The target is a cytochrome c from a Gammaproteobacteria bacterium. Its binding site combines a largely hydrophobic helical patch with a neighbouring polar loop.

Target sequence: MRFTFSPCRRTEPLRFALATTCWAALEAASAAAAAGLGDGLYSSEQAARGAEAYRATCSSCHALDLRGNSNSPGLRGIGFLFVWEGRSLGEFYTQMRTTMPQESPGSLTEGQYLDILAYILEQNEYPAGDADLANASGELDTVVISTP

Starting sequence of the 75-residue minibinder: QMSREEYIELMVRKFGNFIERLNKIKRMSRRTRRKLRRLKSLHREIESSPNPSDELQDELFQVGDKVARELGLSI

Backbone model:
Amino acid sequence: MRFTFSPCRRTEPLRFALATTCWAALEAASAAAAAGLGDGLYSSEQAARGAEAYRATCSSCHALDLRGNSNSPGLRGIGFLFVWEGRSLGEFYTQMRTTMPQESPGSLTEGQYLDILAYILEQNEYPAGDADLANASGELDTVVISTP
Amino acid sequence: QMSREEYIELMVRKFGNFIERLNKIKRMSRRTRRKLRRLKSLHREIESSPNPSDELQDELFQVGDKVARELGLSI
């Protein structure tokens, strides 16, 4: 006579370890703070296009050296930073796009205004990066103008 | 769009604050100290003038930038 009793119990909660790895990935992603002017927000090629457009359209009023005059504000150094420091790059872009050139406001393309903005950033000694400056999603509104 | 008067008032205030920061710097070259004295003189002249000339404003800007550069400031 053989009596066989086989209670099989499988209780292994093996899936709690995966939740900890998801939290670690979230913390790594939070290190990507909003972009700043020191992060290389424009390309050198974009700034070169902007230099040409600036010379052709802006320099008669703002000067070739971006210093401006009594009727046209300075676009580099103390003359720029004293007006714009602490404000968004988007505010500067919007004002430039909607008010300049003074004789025909808004007459340039969005791409031309972005190229000119990149040139102004280069002339203020902000570093270049690998990609062109863009504003398709309003991303300039999150960029605070700081001293370089 | 900022008016000329508003621009001049802003620049006078900002240069005043900048000069206050510069006055706290204990060590600077004799050349830089001369430029700081010139900067202060230009600032006073603009502050007291109802319509400062373009040349006066341009010199204020140029001297300010030179002082900032010589002191390694990021402006």
């Amino acid at each position: 006579m053989r009596f066989t009793f086989s209670p099989c119990r499988r209780t292994e909660p093996l899936r709690f370890a995966l939740a900890t790895t998801c939290w670690a990935a979230l913390e790594a992603a939070s290190a990507a703070a909003a972009a700043g002017l020191g992060d290389g927000l424009y390309s050198s090629e974009q700034a070169a296009r902007g230099a040409e457009a600036y010379r052709a359209t802006c320099s008669s009023c703002h000067a070739l050296d971006l210093r401006g005059n009594s009727n046209s504000p300075g676009l580099r150094g103390i003359g720029f930073l004293f007006v714009w420091e602490g404000r968004s790059l988007g505010e500067f872009y919007t004002q430039m796009r909607t008010t300049m050139p003074q004789e025909s406001p808004g007459s340039l393309t969005e791409g031309q205004y972005l190229d000119i903005l990149a040139y102004i950033l280069e002339q203020n000694e902000y570093p270049a990066g690998d990609a062109d400056l863009a504003n398709a999603s309003g991303e300039l509104d999150t960029v605070v103008i700081s001293t370089p | 769009q900022m008016s000329r008067e508003e621009y001049i008032e802003l620049m006078v205030r900002k240069f005043g604050n900048f000069i206050e920061r510069l006055n706290k710097i204990k060590r600077m070259s004799r050349r830089t100290r001369r430029k700081l004295r010139r900067l202060k003189s230009l600032h006073r002249e603009i502050e007291s003038s109802p319509n400062p000339s373009d040349e006066l404003q341009d010199e204020l800007f140029q001297v300010g930038d030179k002082v900032a550069r010589e002191l390694g400031l990021s402006i």

The target's patch includes I78, G79, L81 and F82, and its loop includes R67 through G74. At the start, binder residues M11, K14, F15 and F18 on helix 1, F61 and D65 on helix 3, and the terminal I75 gather around the patch, while D54 and Q62 on helix 3 meet the loop. All structures and binding outcomes described here are computed, not measured. Each round applies replacements to the reference, meaning the best design so far.

Round 1. Where S74N is made, the binder's predicted affinity climbs. In the binder's C-terminal loop, serine only grazes target P148, whereas asparagine hydrogen-bonds to that residue's backbone. The amide's extra reach probably helps fasten the tail, although binder I75 loses contact with target L81. This variant becomes the reference.

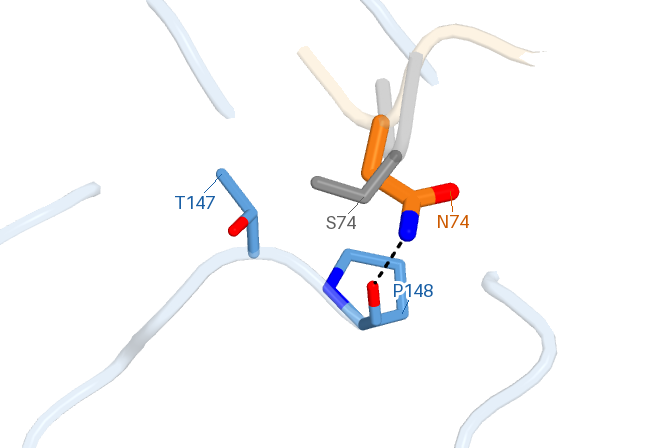
S74N beside target T147 and P148, with the old side chain in gray, the new one in orange and target residues in blue. These views use one predicted model apiece and draw its polar contacts as dashes; the text counts only contacts that most of the models share.

Round 2. When I75H is introduced, the modelled complex is weaker. Isoleucine rests against target I78 and F82, and with histidine the binder cannot be placed reliably. A flat, polar ring is probably a poor substitute for an aliphatic side chain on this greasy surface. The reference keeps I75.

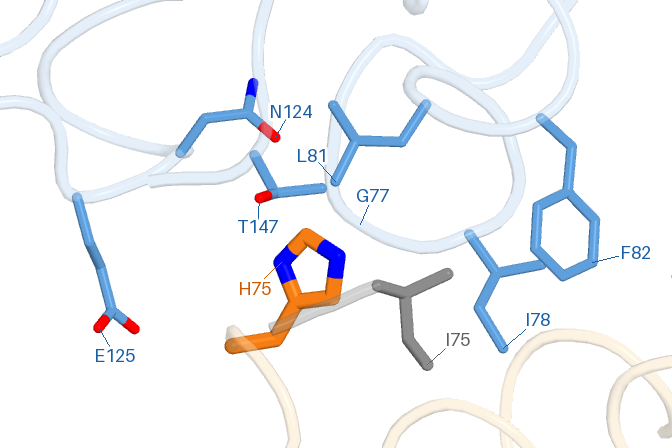
I75H overlaid on the reference pose, near target I78, L81, F82 and T147.

Round 3. Next to the reference, the M11L/Q57R variant is predicted to bind better. On helix 3, Q57 leans on target S70, while R57 lies against N69 and hydrogen-bonds to the target backbone at R67, G68 and N69. On helix 1, L11 gives up methionine's contact with target F82.

The binder also shifts: its R4 now meets target S70 and its Y7 meets target P73, while its D58 leaves target N69 and its N74 loses the bond to target P148. Arginine suits a loop with exposed backbone carbonyls and is a plausible source of the gain, but neither replacement is tested alone. Both are carried forward.

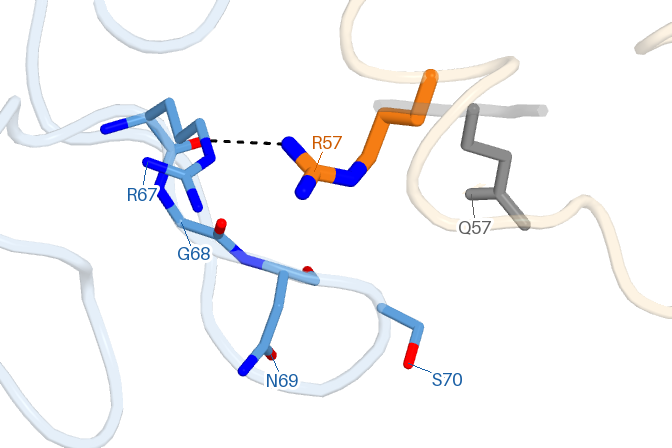
Q57R alongside target R67, G68, N69 and S70.

Round 4. Where Q62E/N74S is made, computed affinity rises. Position 62 on helix 3 has no lasting target contact in this pose as either glutamine or glutamate. Restoring serine at 74 reduces contact with target T147 to a light touch. These contacts do not explain the gain, though asparagine has already lost the bond it formed in round 1 and may be dispensable. Both replacements enter the reference.

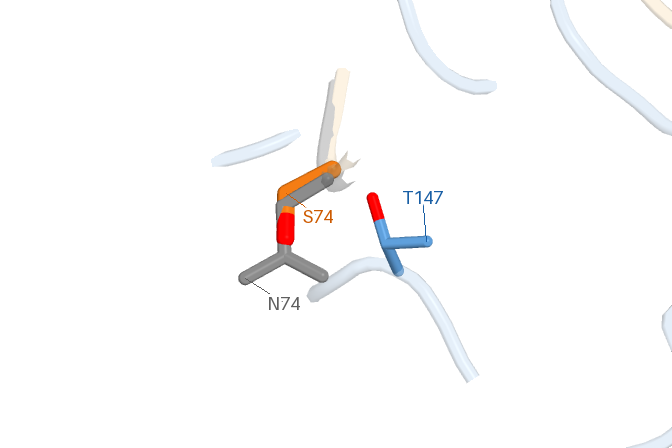
N74S next to target T147.

Round 5. When D58I is introduced, the predicted complex is much weaker. The aspartate on helix 3 only brushes target R67 and G68, yet the isoleucine variant has no dependable binding mode. Removing a negative charge near the target's arginine and putting a branched hydrocarbon beside a polar loop may both contribute. D58 stays.

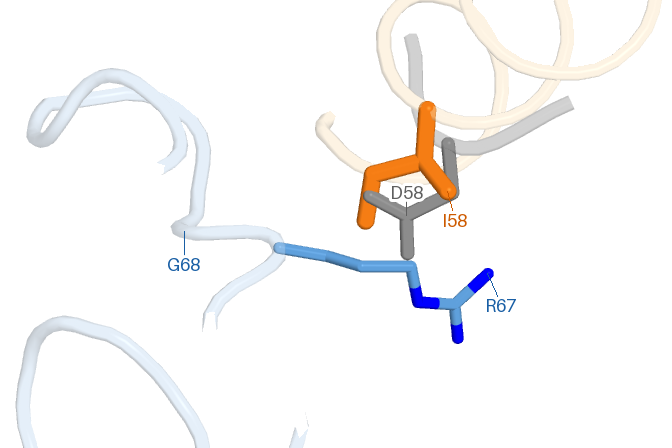
D58I with target R67 and G68.

Round 6. Compared with the reference, F61E/I75Q is expected to bind far worse. Binder F61 covers target I78 and G79, whereas E61 forms a salt bridge with target R67, as binder D65 now does too. In the current reference, I75 nestles against target I78, L81 and F82, and its backbone hydrogen-bonds to T147. Q75 instead makes a backbone-to-backbone bond with target P148. The new polar links apparently cannot repay the lost hydrophobic burial, and the pair is dropped.

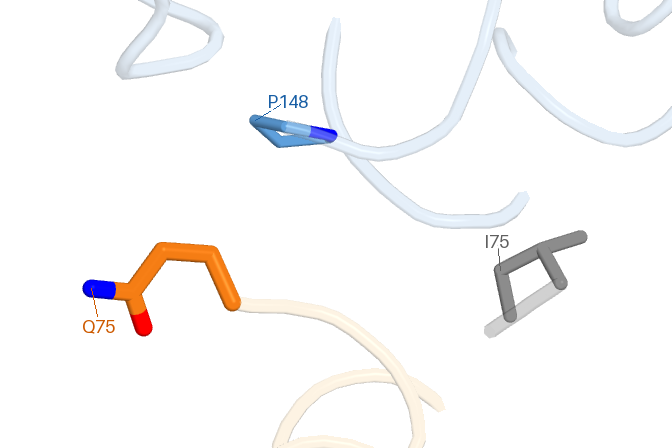
I75Q near target P148, with the earlier binder overlaid on the new pose.

Round 7. Where L22F is made, predicted affinity falls steeply. L22 on helix 1 has no consistent contact with the target, so lost interface contacts do not explain why the variant's placement becomes uncertain. The larger ring may disturb how the binder's own helices fit together. Leucine is retained.

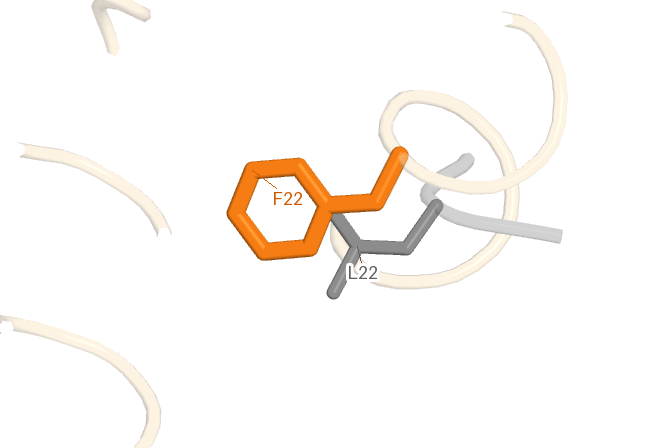
L22F, with no target residue near enough to be drawn.

Round 8. When I75Q is introduced alone, the modelled complex is far weaker. Glutamine merely skims target G77, I78, L81 and T147, giving up isoleucine's close fit on the patch and its backbone bond to T147. This replacement is therefore damaging even without F61E. Together with the histidine result, it suggests that the binder's terminus needs a nonpolar side chain. The reference is unchanged.

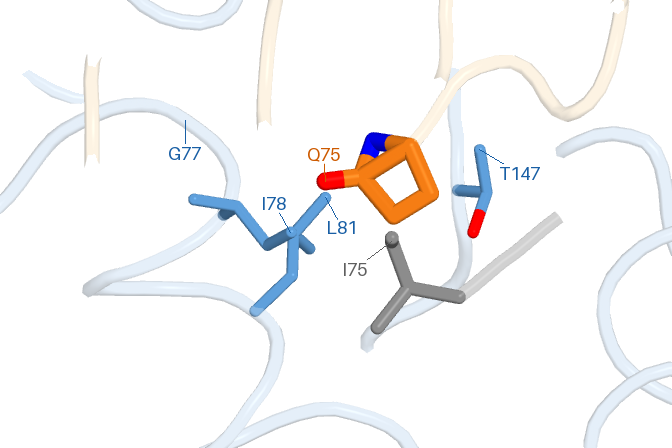
I75Q with target G77, I78, L81 and T147, the earlier binder overlaid on the new pose.

Round 9. Next to the reference, the D65Y variant binds far worse in the prediction. D65 on helix 3 sits against target G77 and I78 and hydrogen-bonds to the I78 backbone. A small carboxylate is well suited to accepting a bond from a backbone amide at the start of a helix. Tyrosine probably cannot reproduce that geometry, and no convincing complex emerges. D65 is kept.

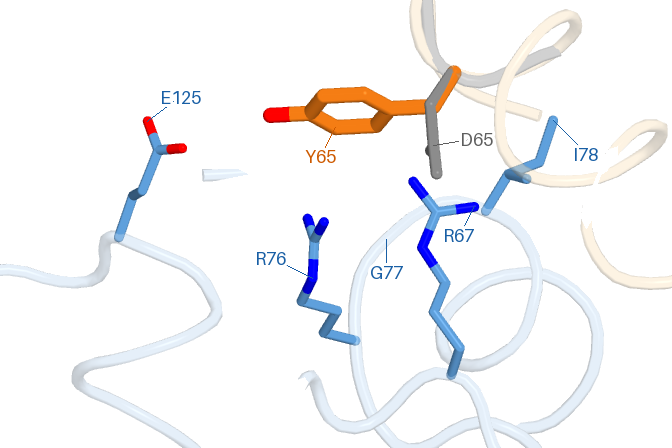
D65Y overlaid on the reference pose, near target R67, G77, I78 and E125.

Round 10. Where G64A is made, the binder's computed affinity drops sharply. G64 on helix 3 lies just within reach of target I78, and adding a methyl group leaves the docking unresolved. Alanine usually stabilizes a helix relative to glycine, so the likelier problem is crowding, either against the target or among nearby binder side chains. Glycine remains.

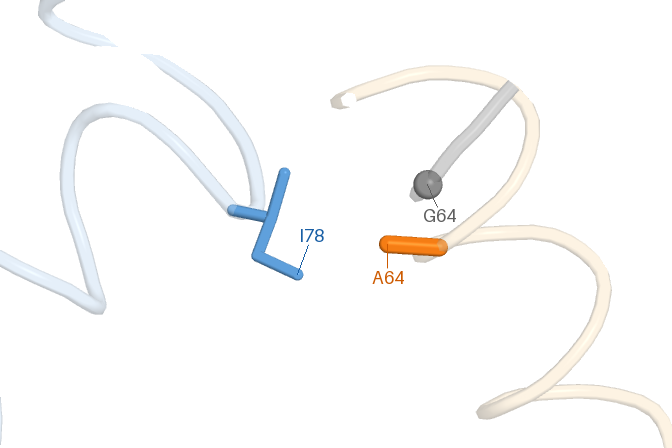
G64A beside target I78.

Round 11. When D58E is introduced, the complex is predicted to be much weaker. Aspartate lightly touches target R67 and G68, while glutamate keeps only the marginal contact with G68. The charge is preserved, so charge alone cannot account for both this result and D58I. Aspartate's short length or particular shape may matter, though such faint contacts offer little explanation. The replacement is discarded.

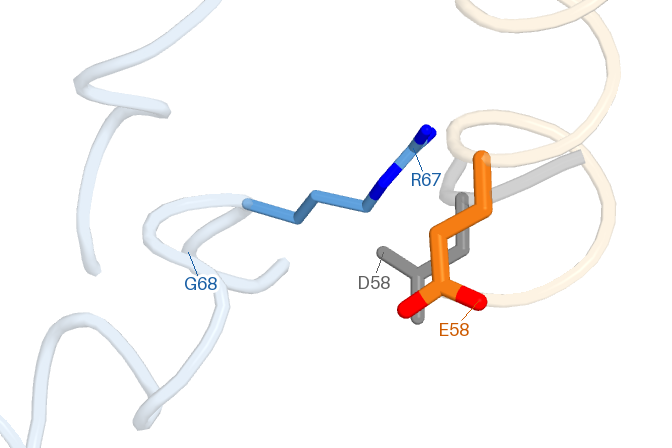
D58E with target R67 and G68.

Round 12. Against the reference, the D65T variant is expected to bind far worse. It has no trustworthy pose to replace the one in which aspartate meets target G77 and bonds to the I78 backbone. Threonine is small and polar, so tyrosine's bulk is unlikely to be the whole story at this position. Both replacements remove the carboxylate, which seems the important feature. D65 again stays.

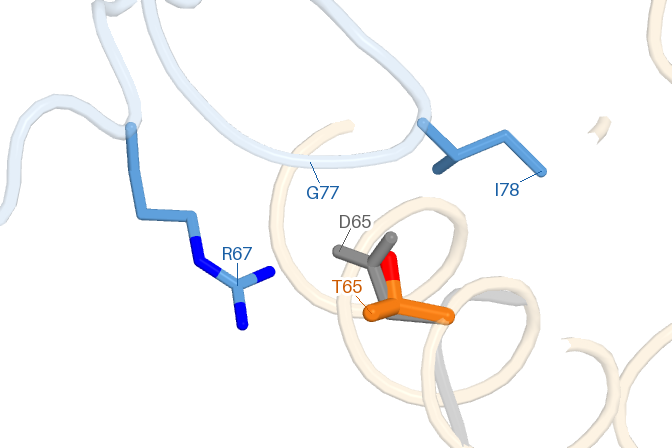
D65T overlaid on the reference pose, near target R67, G77 and I78.

Round 13. Where G64A/I75Q is made, predicted affinity plunges. The reference approaches target I78 with both G64 and I75, whereas the variant settles into no clear arrangement. Each replacement is harmful alone, and there is no sign that added bulk at 64 offsets lost hydrophobic contact at 75. Neither is adopted.

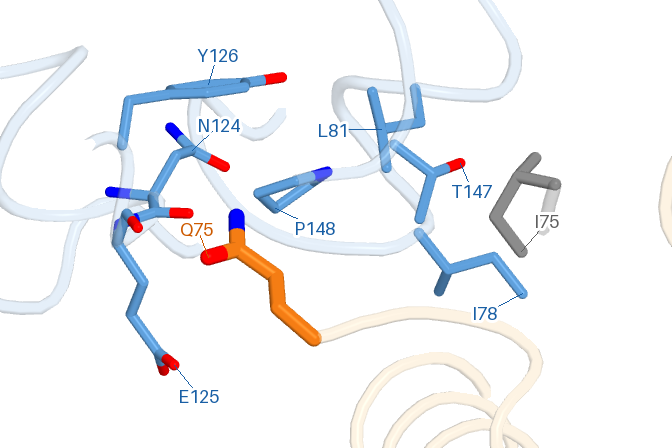
I75Q with the variant overlaid on the reference pose, near target I78, L81, T147 and P148.

Round 14. When D54N/D65Y is introduced, the computed complex is far weaker. D54 on helix 3 lies against target N69 and S70, hydrogen-bonding to both the backbone and side chain of S70, while binder D65 holds the backbone of target I78. With both carboxylates gone, the binder's position is uncertain. D65Y is enough to cause a large loss by itself, so the effect of D54N is unknown. Both aspartates are retained.

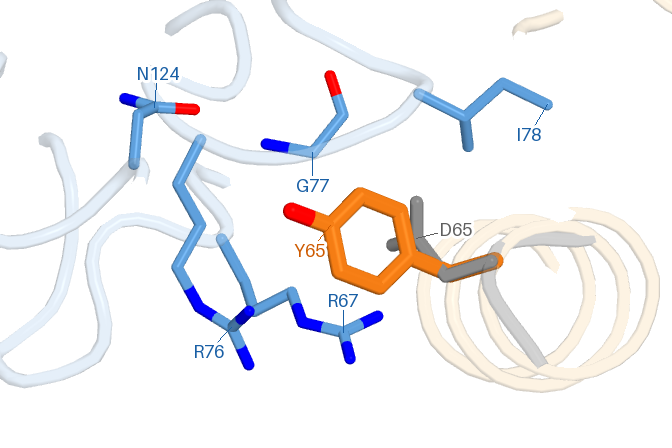
D65Y with the variant overlaid on the reference pose, near target R67, R76, G77 and I78.

Round 15. Next to the reference, the D54E variant is predicted to bind about equally well. Glutamate stays against target N69 but lets go of S70, and binder R57 gains a hydrogen bond to the backbone of target S72. One attachment to the loop may compensate for the other. With no clear advantage, the reference keeps D54.

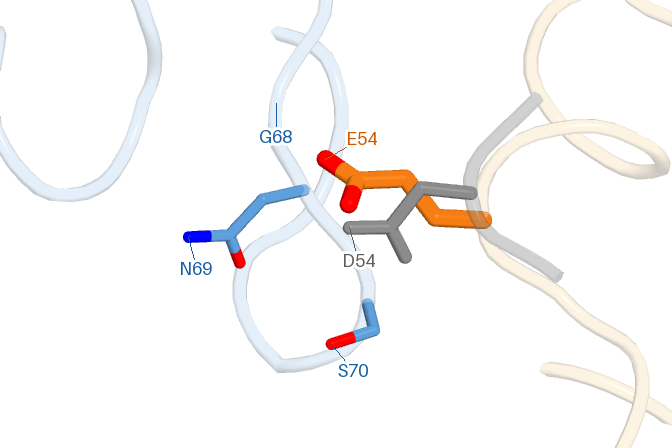
D54E beside target G68, N69 and S70.

Round 16. Where Y7W is made, modelled affinity falls a long way. Y7 on helix 1 rests on target P73, a favourable pairing of aromatic ring and proline. Tryptophan is also aromatic, but gives no reliable docking. Its larger ring may not fit, or tyrosine's hydroxyl may be missed. Y7 remains.

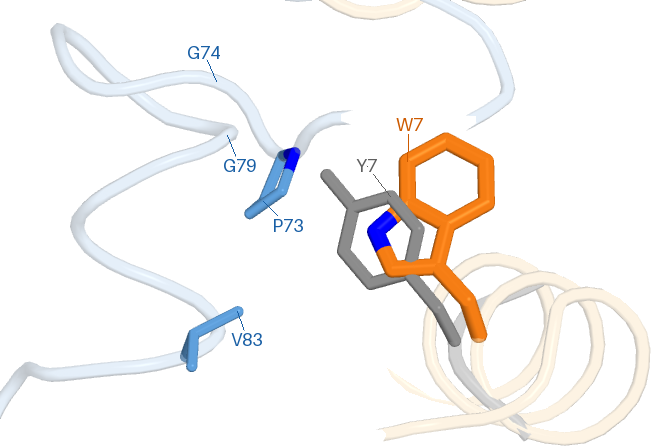
Y7W overlaid on the reference pose, near target P73, G74, G79 and V83.

Round 17. When K14Y is introduced, the predicted complex is much weaker. Lysine on helix 1 lies against target F82, while tyrosine contacts both I78 and F82 and hydrogen-bonds to target E85. The pose moves, however: target F82 leaves binder F15 and F18 for Y7, L10 and L11, and binder Y7 comes off target P73. The new local contacts appear to cost a better arrangement of the wider interface. K14 is kept.

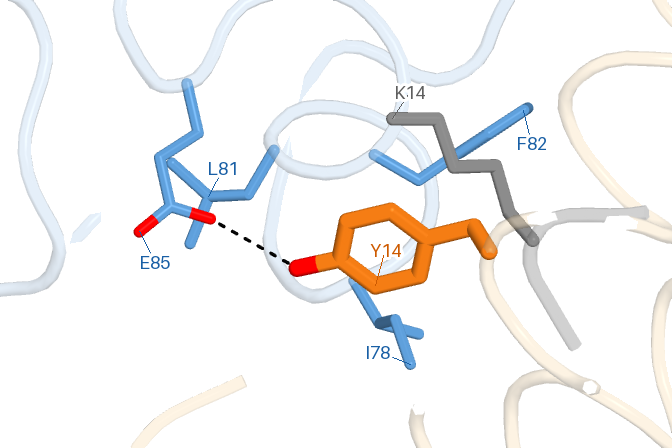
K14Y with target I78, L81, F82 and E85.

Round 18. Compared with the reference, the R4Y variant is expected to bind better. Near the start of helix 1, arginine contacts target S70 and bonds to its backbone. Tyrosine lies along target N69, S70, N71 and S72 and bonds to the N69 backbone. Binder Y7 also gains a bond to the backbone of target G79, and binder L11 meets target F82, although binder D54 loses its bond to the side chain of target S70. The ring probably gives the loop a broader, firmer surface while preserving a polar anchor. R4Y is carried forward.

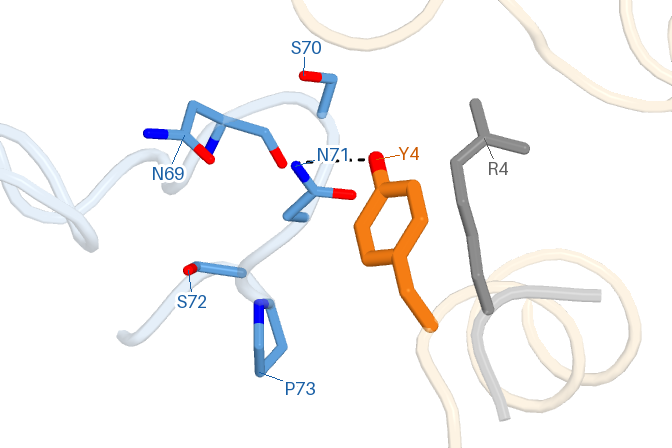
R4Y alongside target N69, S70, N71, S72 and P73.

The best design overall carries R4Y/M11L/Q57R/Q62E, with position 74 back at its original serine. It is predicted to bind far better than the starting design, and its interface is modelled with confidence.

Final sequence: QMSYEEYIELLVRKFGNFIERLNKIKRMSRRTRRKLRRLKSLHREIESSPNPSDELRDELFEVGDKVARELGLSI

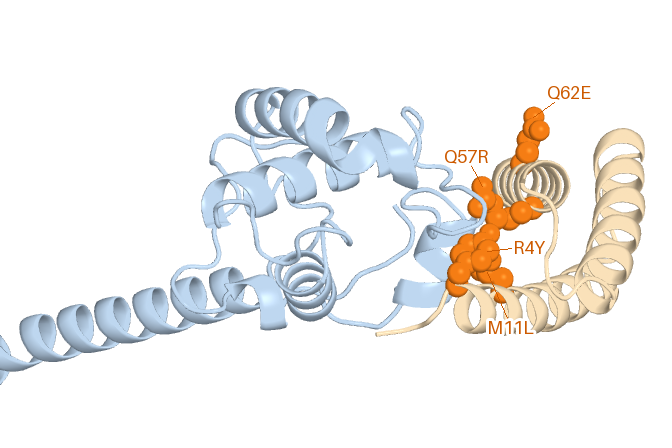
The whole final complex, with the target in pale blue, the binder in pale orange and side chains that differ from the start as orange spheres.

For this target, the predictions favor a hydrophobic cover over the helical patch. Binder F15 and F18 meet target I78 and F82, binder F61 lies over I78 and G79, and the aliphatic I75 reaches I78, L81 and F82. Binder L11 and K14 flank target F82, and binder L10 meets V83. At the patch's edge, the preferred arrangement is an aspartate at binder position 65 bonding to the target's I78 backbone, with glycine at 64.

Along the target's loop, the predictions favor side chains that bond to backbone: tyrosine at binder position 4 for N69, tyrosine at 7 lying on P73 and bonding to G74 and nearby G79, and arginine at 57 for G68 and N69. Either acidic residue serves at binder position 54, while 58 prefers aspartate. In the final model, salt bridges join binder D58 to target R67 and binder R69 to target E125.

The binder changes to avoid, by these predictions, are polar side chains at 75, loss of aspartate at 58 or 65, and extra bulk at 7, 14, 22 or 64. An added hydrogen bond or salt bridge appears to be a poor trade when it pulls the binder's phenylalanines or terminal isoleucine away from target I78 and F82.